Researcher: How can a nanobody cover a hydrophobic patch flanked by both acidic and basic side chains? The target is AlpA, a DNA-binding transcriptional regulator from Actinomycetes.

Target sequence: MLIMNPEGLTLMATTAGKPMTVAEFCTELGIARSTFYDRRQKGRAPRCLKLPNGDLRIRRTDYDRWLSSLEDAA

Starting nanobody: EVQLVESGGGLVQPGRSLTLSCAASGFIDGIYTNGWYRQAPGKQRELVAAIIGSRMAYADSVKGRFTISRDNAKNSIYLQMNSLRPEDTALYYCARLFIGDDDNYMVWGQGTQVTVSS

This is the structural model for those sequences.
Amino acid sequence: MLIMNPEGLTLMATTAGKPMTVAEFCTELGIARSTFYDRRQKGRAPRCLKLPNGDLRIRRTDYDRWLSSLEDAA
Amino acid sequence: EVQLVESGGGLVQPGRSLTLSCAASGFIDGIYTNGWYRQAPGKQRELVAAIIGSRMAYADSVKGRFTISRDNAKNSIYLQMNSLRPEDTALYYCARLFIGDDDNYMVWGQGTQVTVSS
């Protein structure tokens, strides 16, 4: 519902809704791209959008959900 | 094998600030939850602050006074401790939880002593 709005309610920040690239995700987490792809193959990476050219994007909401699943493992 | 080394502890007066540092060596690429823990005499070790990616968490007793941060380029995490109180006196440990496919494991530093006293 409204609580799950990834960009927040009524904000005009134009960059808030842009999905992350794989490079941005890896930089944020401090991991190699090979680590990301290995985890994705095993179902242990965030849900991705696959673009027609094969590139992947990660919605901010899916990134946040994935982070929450790691906190439960702690 | 990852090794963690804390520094920055010491004796300070109430109301002062300290910055703790934790450097990691022997880096293995992977997903880690990074944290600071503390143990006062006669008490159980408790989580003070944790960071993973852009997400941070703090114990209620330190919110607003302590800030955890991370520098990936230096493989280091920090704990900025402001407005220190005598009850913050403890041995402070840096820790990392490696989140693997089938196994998770915790790596601890040796600890750095923080003493807040008049």

Modeller: Every structure and binding effect here is computed, not measured. Numbering is sequential along each chain. Binder Ile31, Ile52 and Ile99 cover target residues including Leu29, Trp66, Leu67 and Leu70. Binder Arg55 pairs with target Glu71, and binder Asp101 with target Lys42 and Arg44. Each candidate carries swaps in the binder and is compared with the parent sequence, the best so far.

Researcher: How does Gly53Val in CDR2 change predicted affinity?

Modeller: Gly53 grazes target Glu28, Leu29 and Tyr63. Predicted affinity falls. No reliable pose emerges; valine may crowd the loop in this background.

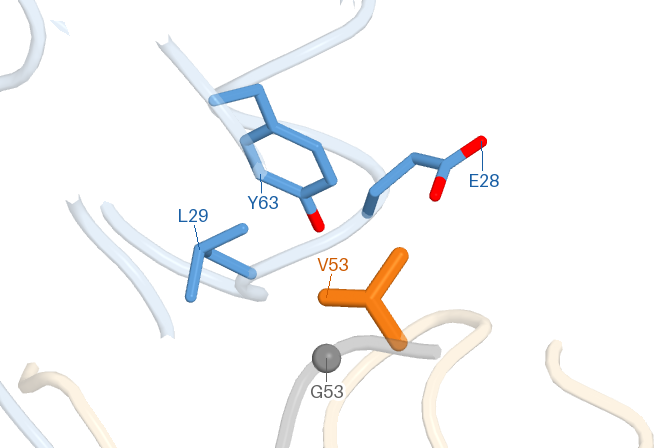
Gly53Val is shown by target Glu28, Leu29 and Tyr63, with the old side chain gray, the new orange and target residues blue. Only one of the repeated predictions is pictured each time, with dashes for its possible hydrogen bonds; the discussion ignores those that don't recur across predictions.

Researcher: Is Ala50Tyr in CDR2 an improvement?

Modeller: Ala50 has no lasting contact. The candidate is predicted to be on par and is not kept. Tyrosine packs against and hydrogen-bonds to target Glu71, but the pose shifts and binder Asp29 loses its packing on target Ile31, perhaps offsetting the gain.

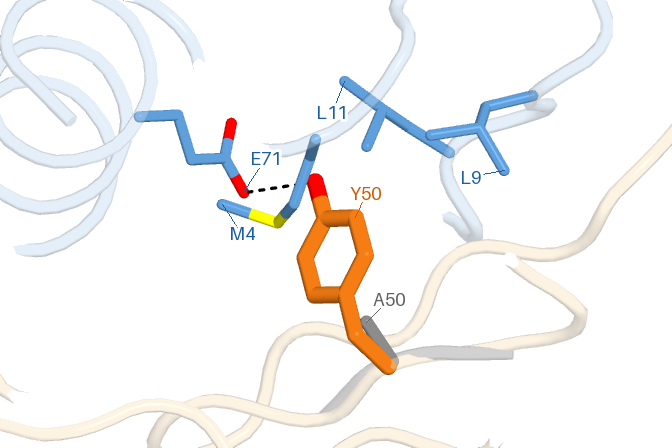
Ala50Tyr is shown with target Met4, Leu9, Leu11 and Glu71.

Researcher: Where does Gly53Leu with Arg55Glu, both in CDR2, stand?

Modeller: Gly53 makes only glancing contact, while Arg55 salt-bridges target Glu71, rests on Leu67, and hydrogen-bonds to Ser68 and the Asp64 backbone. Predictions put it behind, without a dependable pose. Glutamate could repel target Glu71, though leucine may also contribute.

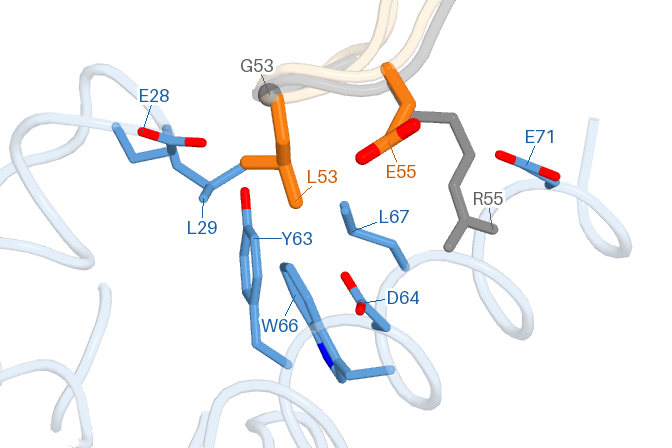
Gly53Leu and Arg55Glu appear with target Leu29, Asp64, Leu67 and Glu71.

Researcher: Classify the effect of Gly100Glu in CDR3.

Modeller: Gly100 brushes target Arg39 and Arg44. Predicted binding is decreased, and the pose is uncertain. Despite the nearby positive charges, the loop may need glycine's flexibility.

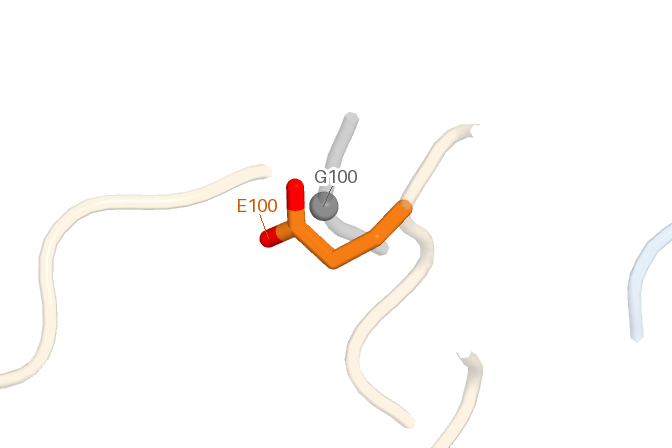
Gly100Glu is shown with no target residue close enough to draw.

Researcher: What happens with Ile52Leu in CDR2 and Asp102Ser in CDR3?

Modeller: Ile52 lies against target Leu67 and Leu70; Asp102 has no persistent partner. Predicted affinity holds steady, and neither swap is kept. Leucine preserves the same hydrophobic contacts and serine adds none, which probably explains the tie.

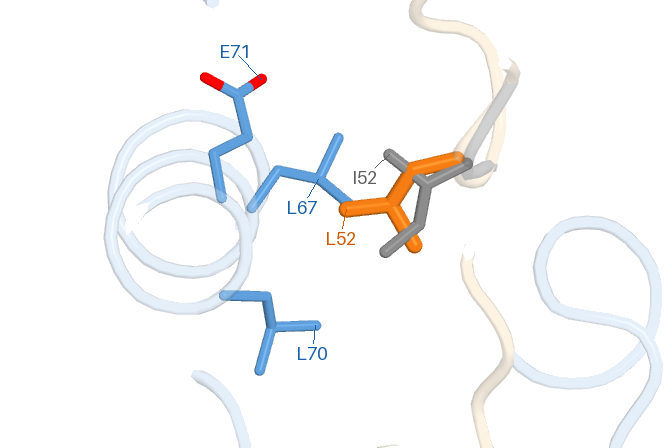
Ile52Leu is shown with target Leu67, Leu70 and Glu71.

Researcher: Does Ser54Ile with Asp102Thr improve things?

Modeller: Ser54 in CDR2 hydrogen-bonds to target Glu28, while Asp102 is unengaged. No, it's a predicted step backward, with no convincing pose. Losing serine's hydroxyl is a plausible cause, but the swaps are not separated.

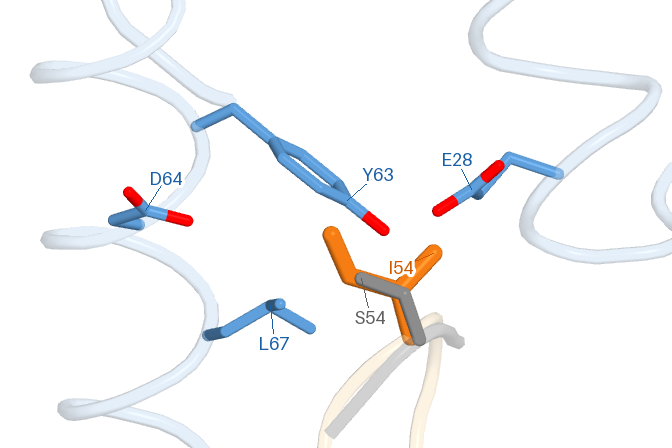
Ser54Ile appears with target Glu28, Tyr63, Asp64 and Leu67.

Researcher: Where does Asn34Thr in CDR1 with Asn104Ser in CDR3 land?

Modeller: Asn34 lacks a regular contact, and Asn104 just reaches target Ala73. It is modelled behind the parent sequence. The pose is unresolved, and these sparse contacts don't explain the loss.

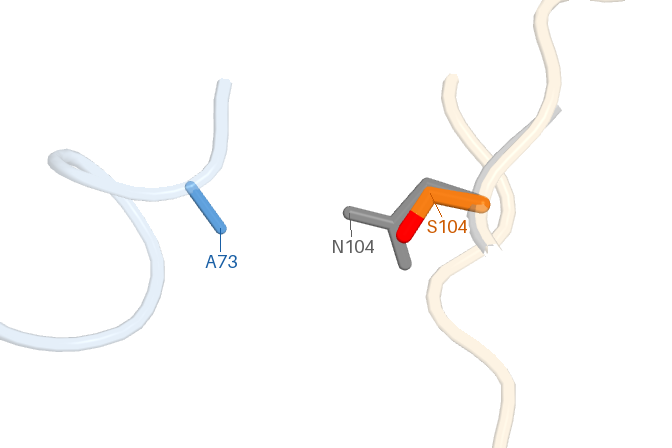
Asn104Ser is shown beside target Ala73.

Researcher: How would you classify Ala50Tyr together with Ile52Leu?

Modeller: Ala50 is unengaged, and Ile52 meets target Leu67 and Leu70. Predicted binding is increased, so both swaps enter the parent sequence. In a shifted pose, Tyr50 packs against and hydrogen-bonds to target Glu71, which Leu52 now reaches alongside both leucines. Binder Asp101 gains packing against target Arg44, while binder Ile99 loses its backbone hydrogen bond to target Arg39. Neither swap helps in its earlier candidate, suggesting that they cooperate.

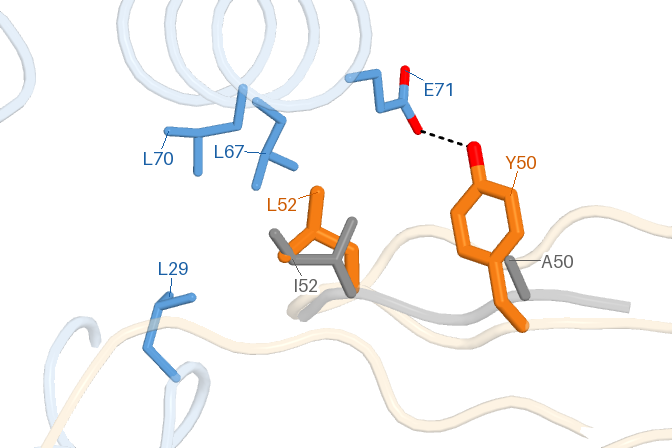
Ala50Tyr and Ile52Leu appear with target Leu29, Leu67, Leu70 and Glu71.

Researcher: What does Thr33Val in CDR1 with Tyr50Ala do?

Modeller: Thr33 has no stable contact; Tyr50 holds target Glu71. Predicted affinity falls sharply, leaving no trustworthy pose. Removing the ring and hydroxyl probably undoes the cooperation with Leu52, although valine's share is unknown.

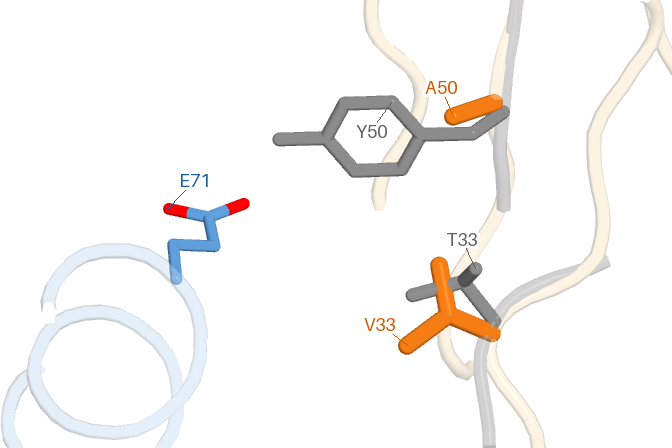
Thr33Val and Tyr50Ala are shown with target Glu71.

Researcher: Is Gly30Trp in CDR1 with Asn104Trp an improvement?

Modeller: Gly30 skims target Ile31, and Asn104 skims target Ala73 and Ala74. No, it's a large predicted step backward, with no settled pose. Either bulky ring might be hard to accommodate.

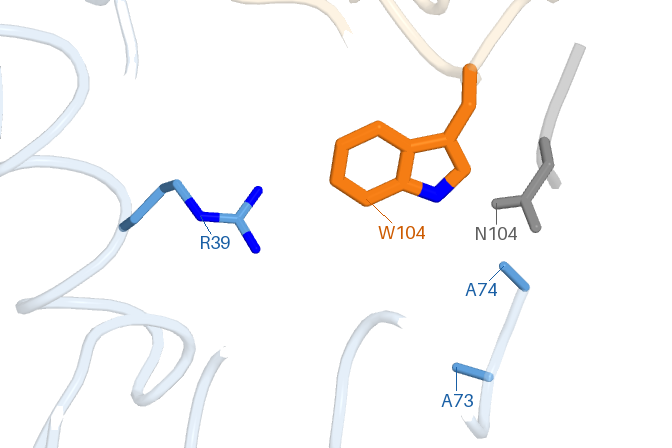
Asn104Trp appears with target Arg39, Ala73 and Ala74.

Researcher: Where does Gly53Glu stand?

Modeller: Gly53 still lightly touches target Glu28, Leu29 and Tyr63. The candidate is predicted far behind and cannot be placed reliably. A carboxylate probably suits neither the acidic nor the hydrophobic neighbours.

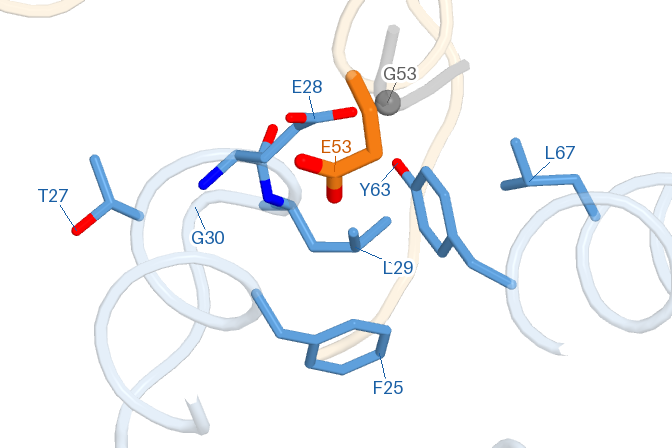
Gly53Glu is shown among target residues including Glu28, Leu29 and Tyr63.

Researcher: Classify Tyr50Phe with Gly53Glu.

Modeller: Tyr50 bonds to target Glu71, and Gly53 sits by target Glu28 and Leu29. Predicted binding is greatly decreased, with no clear pose. Phenylalanine lacks the bonding hydroxyl, but Gly53Glu alone gives a large loss, so the hydroxyl's value remains unknown.

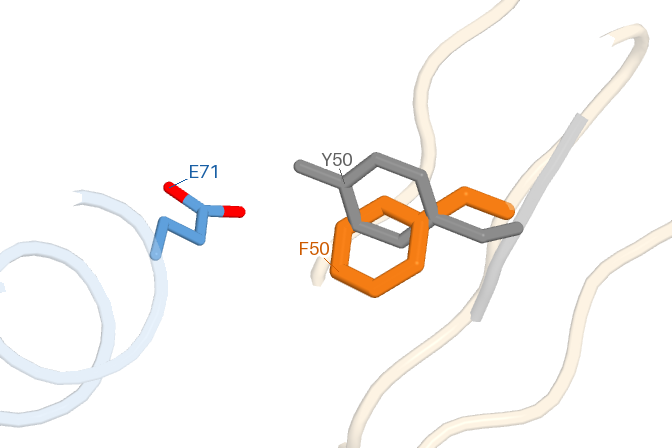
Tyr50Phe is shown beside target Glu71.

Researcher: How does predicted affinity respond to Tyr32Lys in CDR1?

Modeller: Tyr32 has no consistent target partner. Predicted affinity holds steady, so tyrosine stays. Lysine hydrogen-bonds to the backbone of target Gly30, perhaps only repaying the cost of displacing water.

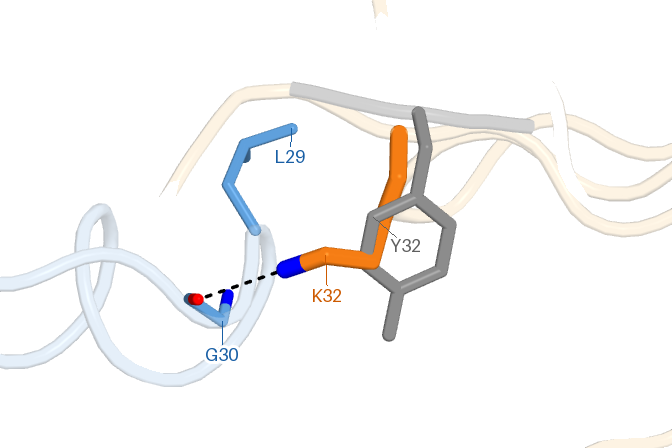
Tyr32Lys appears with target Leu29 and Gly30.

Researcher: Does Thr33Ile with Gly53Val improve on the parent sequence?

Modeller: Thr33 is unengaged, and Gly53 grazes target Glu28, Leu29 and Tyr63. Yes, it's a predicted improvement, and both carry forward. Val53 packs against target Glu28 and Leu29, while Ile33 brushes target Leu70 and Ala74. Binder Ile99 regains its bond to target Arg39. In exchange, binder Ser54 loses its hydrogen bonds to target Glu28, binder Ile31 leaves target Ile31, and binder Asp101 nears the like charge of target Asp38.

The added hydrophobic contact may outweigh those costs. Since Gly53Val alone harms the starting design, its fit likely depends on Ile33, the pose adopted with Tyr50 and Leu52, or both.

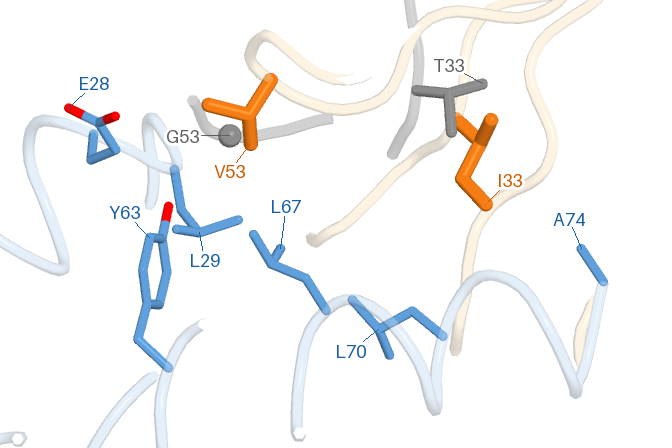
Thr33Ile and Gly53Val appear with target Glu28, Leu29, Leu70 and Ala74.

Researcher: Where does Gly30Lys stand?

Modeller: Gly30 only skims target Ile31. The candidate is predicted ahead and becomes the parent sequence. Lysine touches that residue just as lightly, and binder Ile99 again loses its bond to target Arg39, so the contacts don't explain the gain.

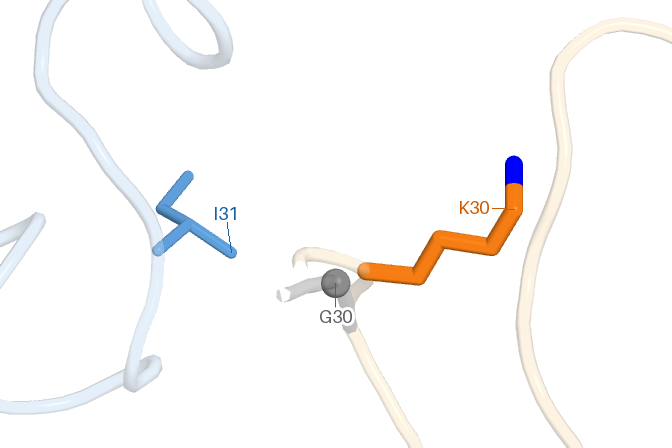
Gly30Lys is shown beside target Ile31.

Researcher: Classify Asp101Trp in CDR3.

Modeller: Asp101 salt-bridges target Lys42 and makes a backbone hydrogen bond to target Arg44, but lies near target Asp38. Predicted binding is greatly decreased. Tryptophan rests against both basic residues without those bonds, and a salt bridge that binder Asp102 makes to target Arg44 in the parent sequence also disappears. Packing apparently cannot replace charge pairing here.

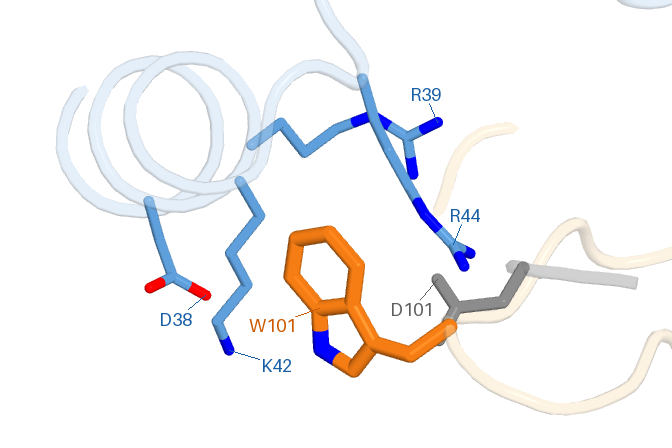
Asp101Trp appears with target Asp38, Arg39, Lys42 and Arg44.

Researcher: Which design is best overall?

Modeller: The one carrying Gly30Lys, Thr33Ile, Ala50Tyr, Ile52Leu and Gly53Val. It is predicted to bind far better than the start, with moderate confidence in the modelled interface.

Final sequence: EVQLVESGGGLVQPGRSLTLSCAASGFIDKIYINGWYRQAPGKQRELVAYILVSRMAYADSVKGRFTISRDNAKNSIYLQMNSLRPEDTALYYCARLFIGDDDNYMVWGQGTQVTVSS

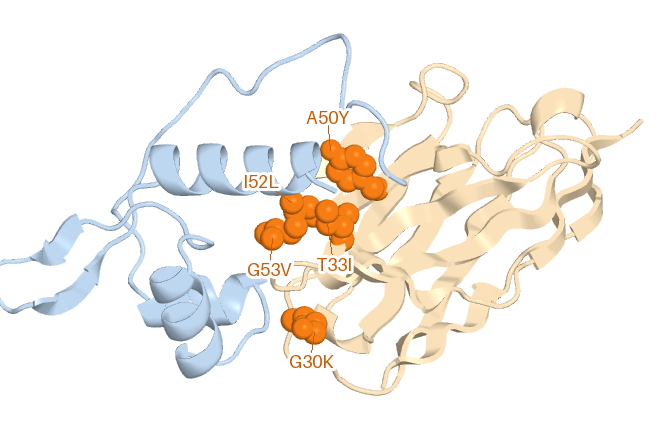
The final complex shows the target in pale blue, the binder in pale orange and the changed side chains as orange spheres.

Researcher: What does this target want from a binder?

Modeller: The predictions favor hydrophobic packing bordered by matched charges. In CDR2, they favor Tyr50 and Leu52 together against target Leu67, Leu70 and Glu71, with positive Arg55 pairing with that glutamate. Binder Ile31 and Val53 cover target Leu29, though valine is favored only alongside Ile33, Tyr50 and Leu52. Binder Asp29 hydrogen-bonds to target Ala32 and Thr35, while acidic Asp101 and Asp102 in CDR3 meet target Lys42 and Arg44. Lysine is favored at binder position 30 for unclear reasons.

They disfavor glutamate at binder positions 53 and 100, and tryptophan at 101. On the weaker evidence of paired swaps, they also discourage reversing Arg55's charge, making Ser54 hydrophobic, or putting tryptophans at binder positions 30 and 104.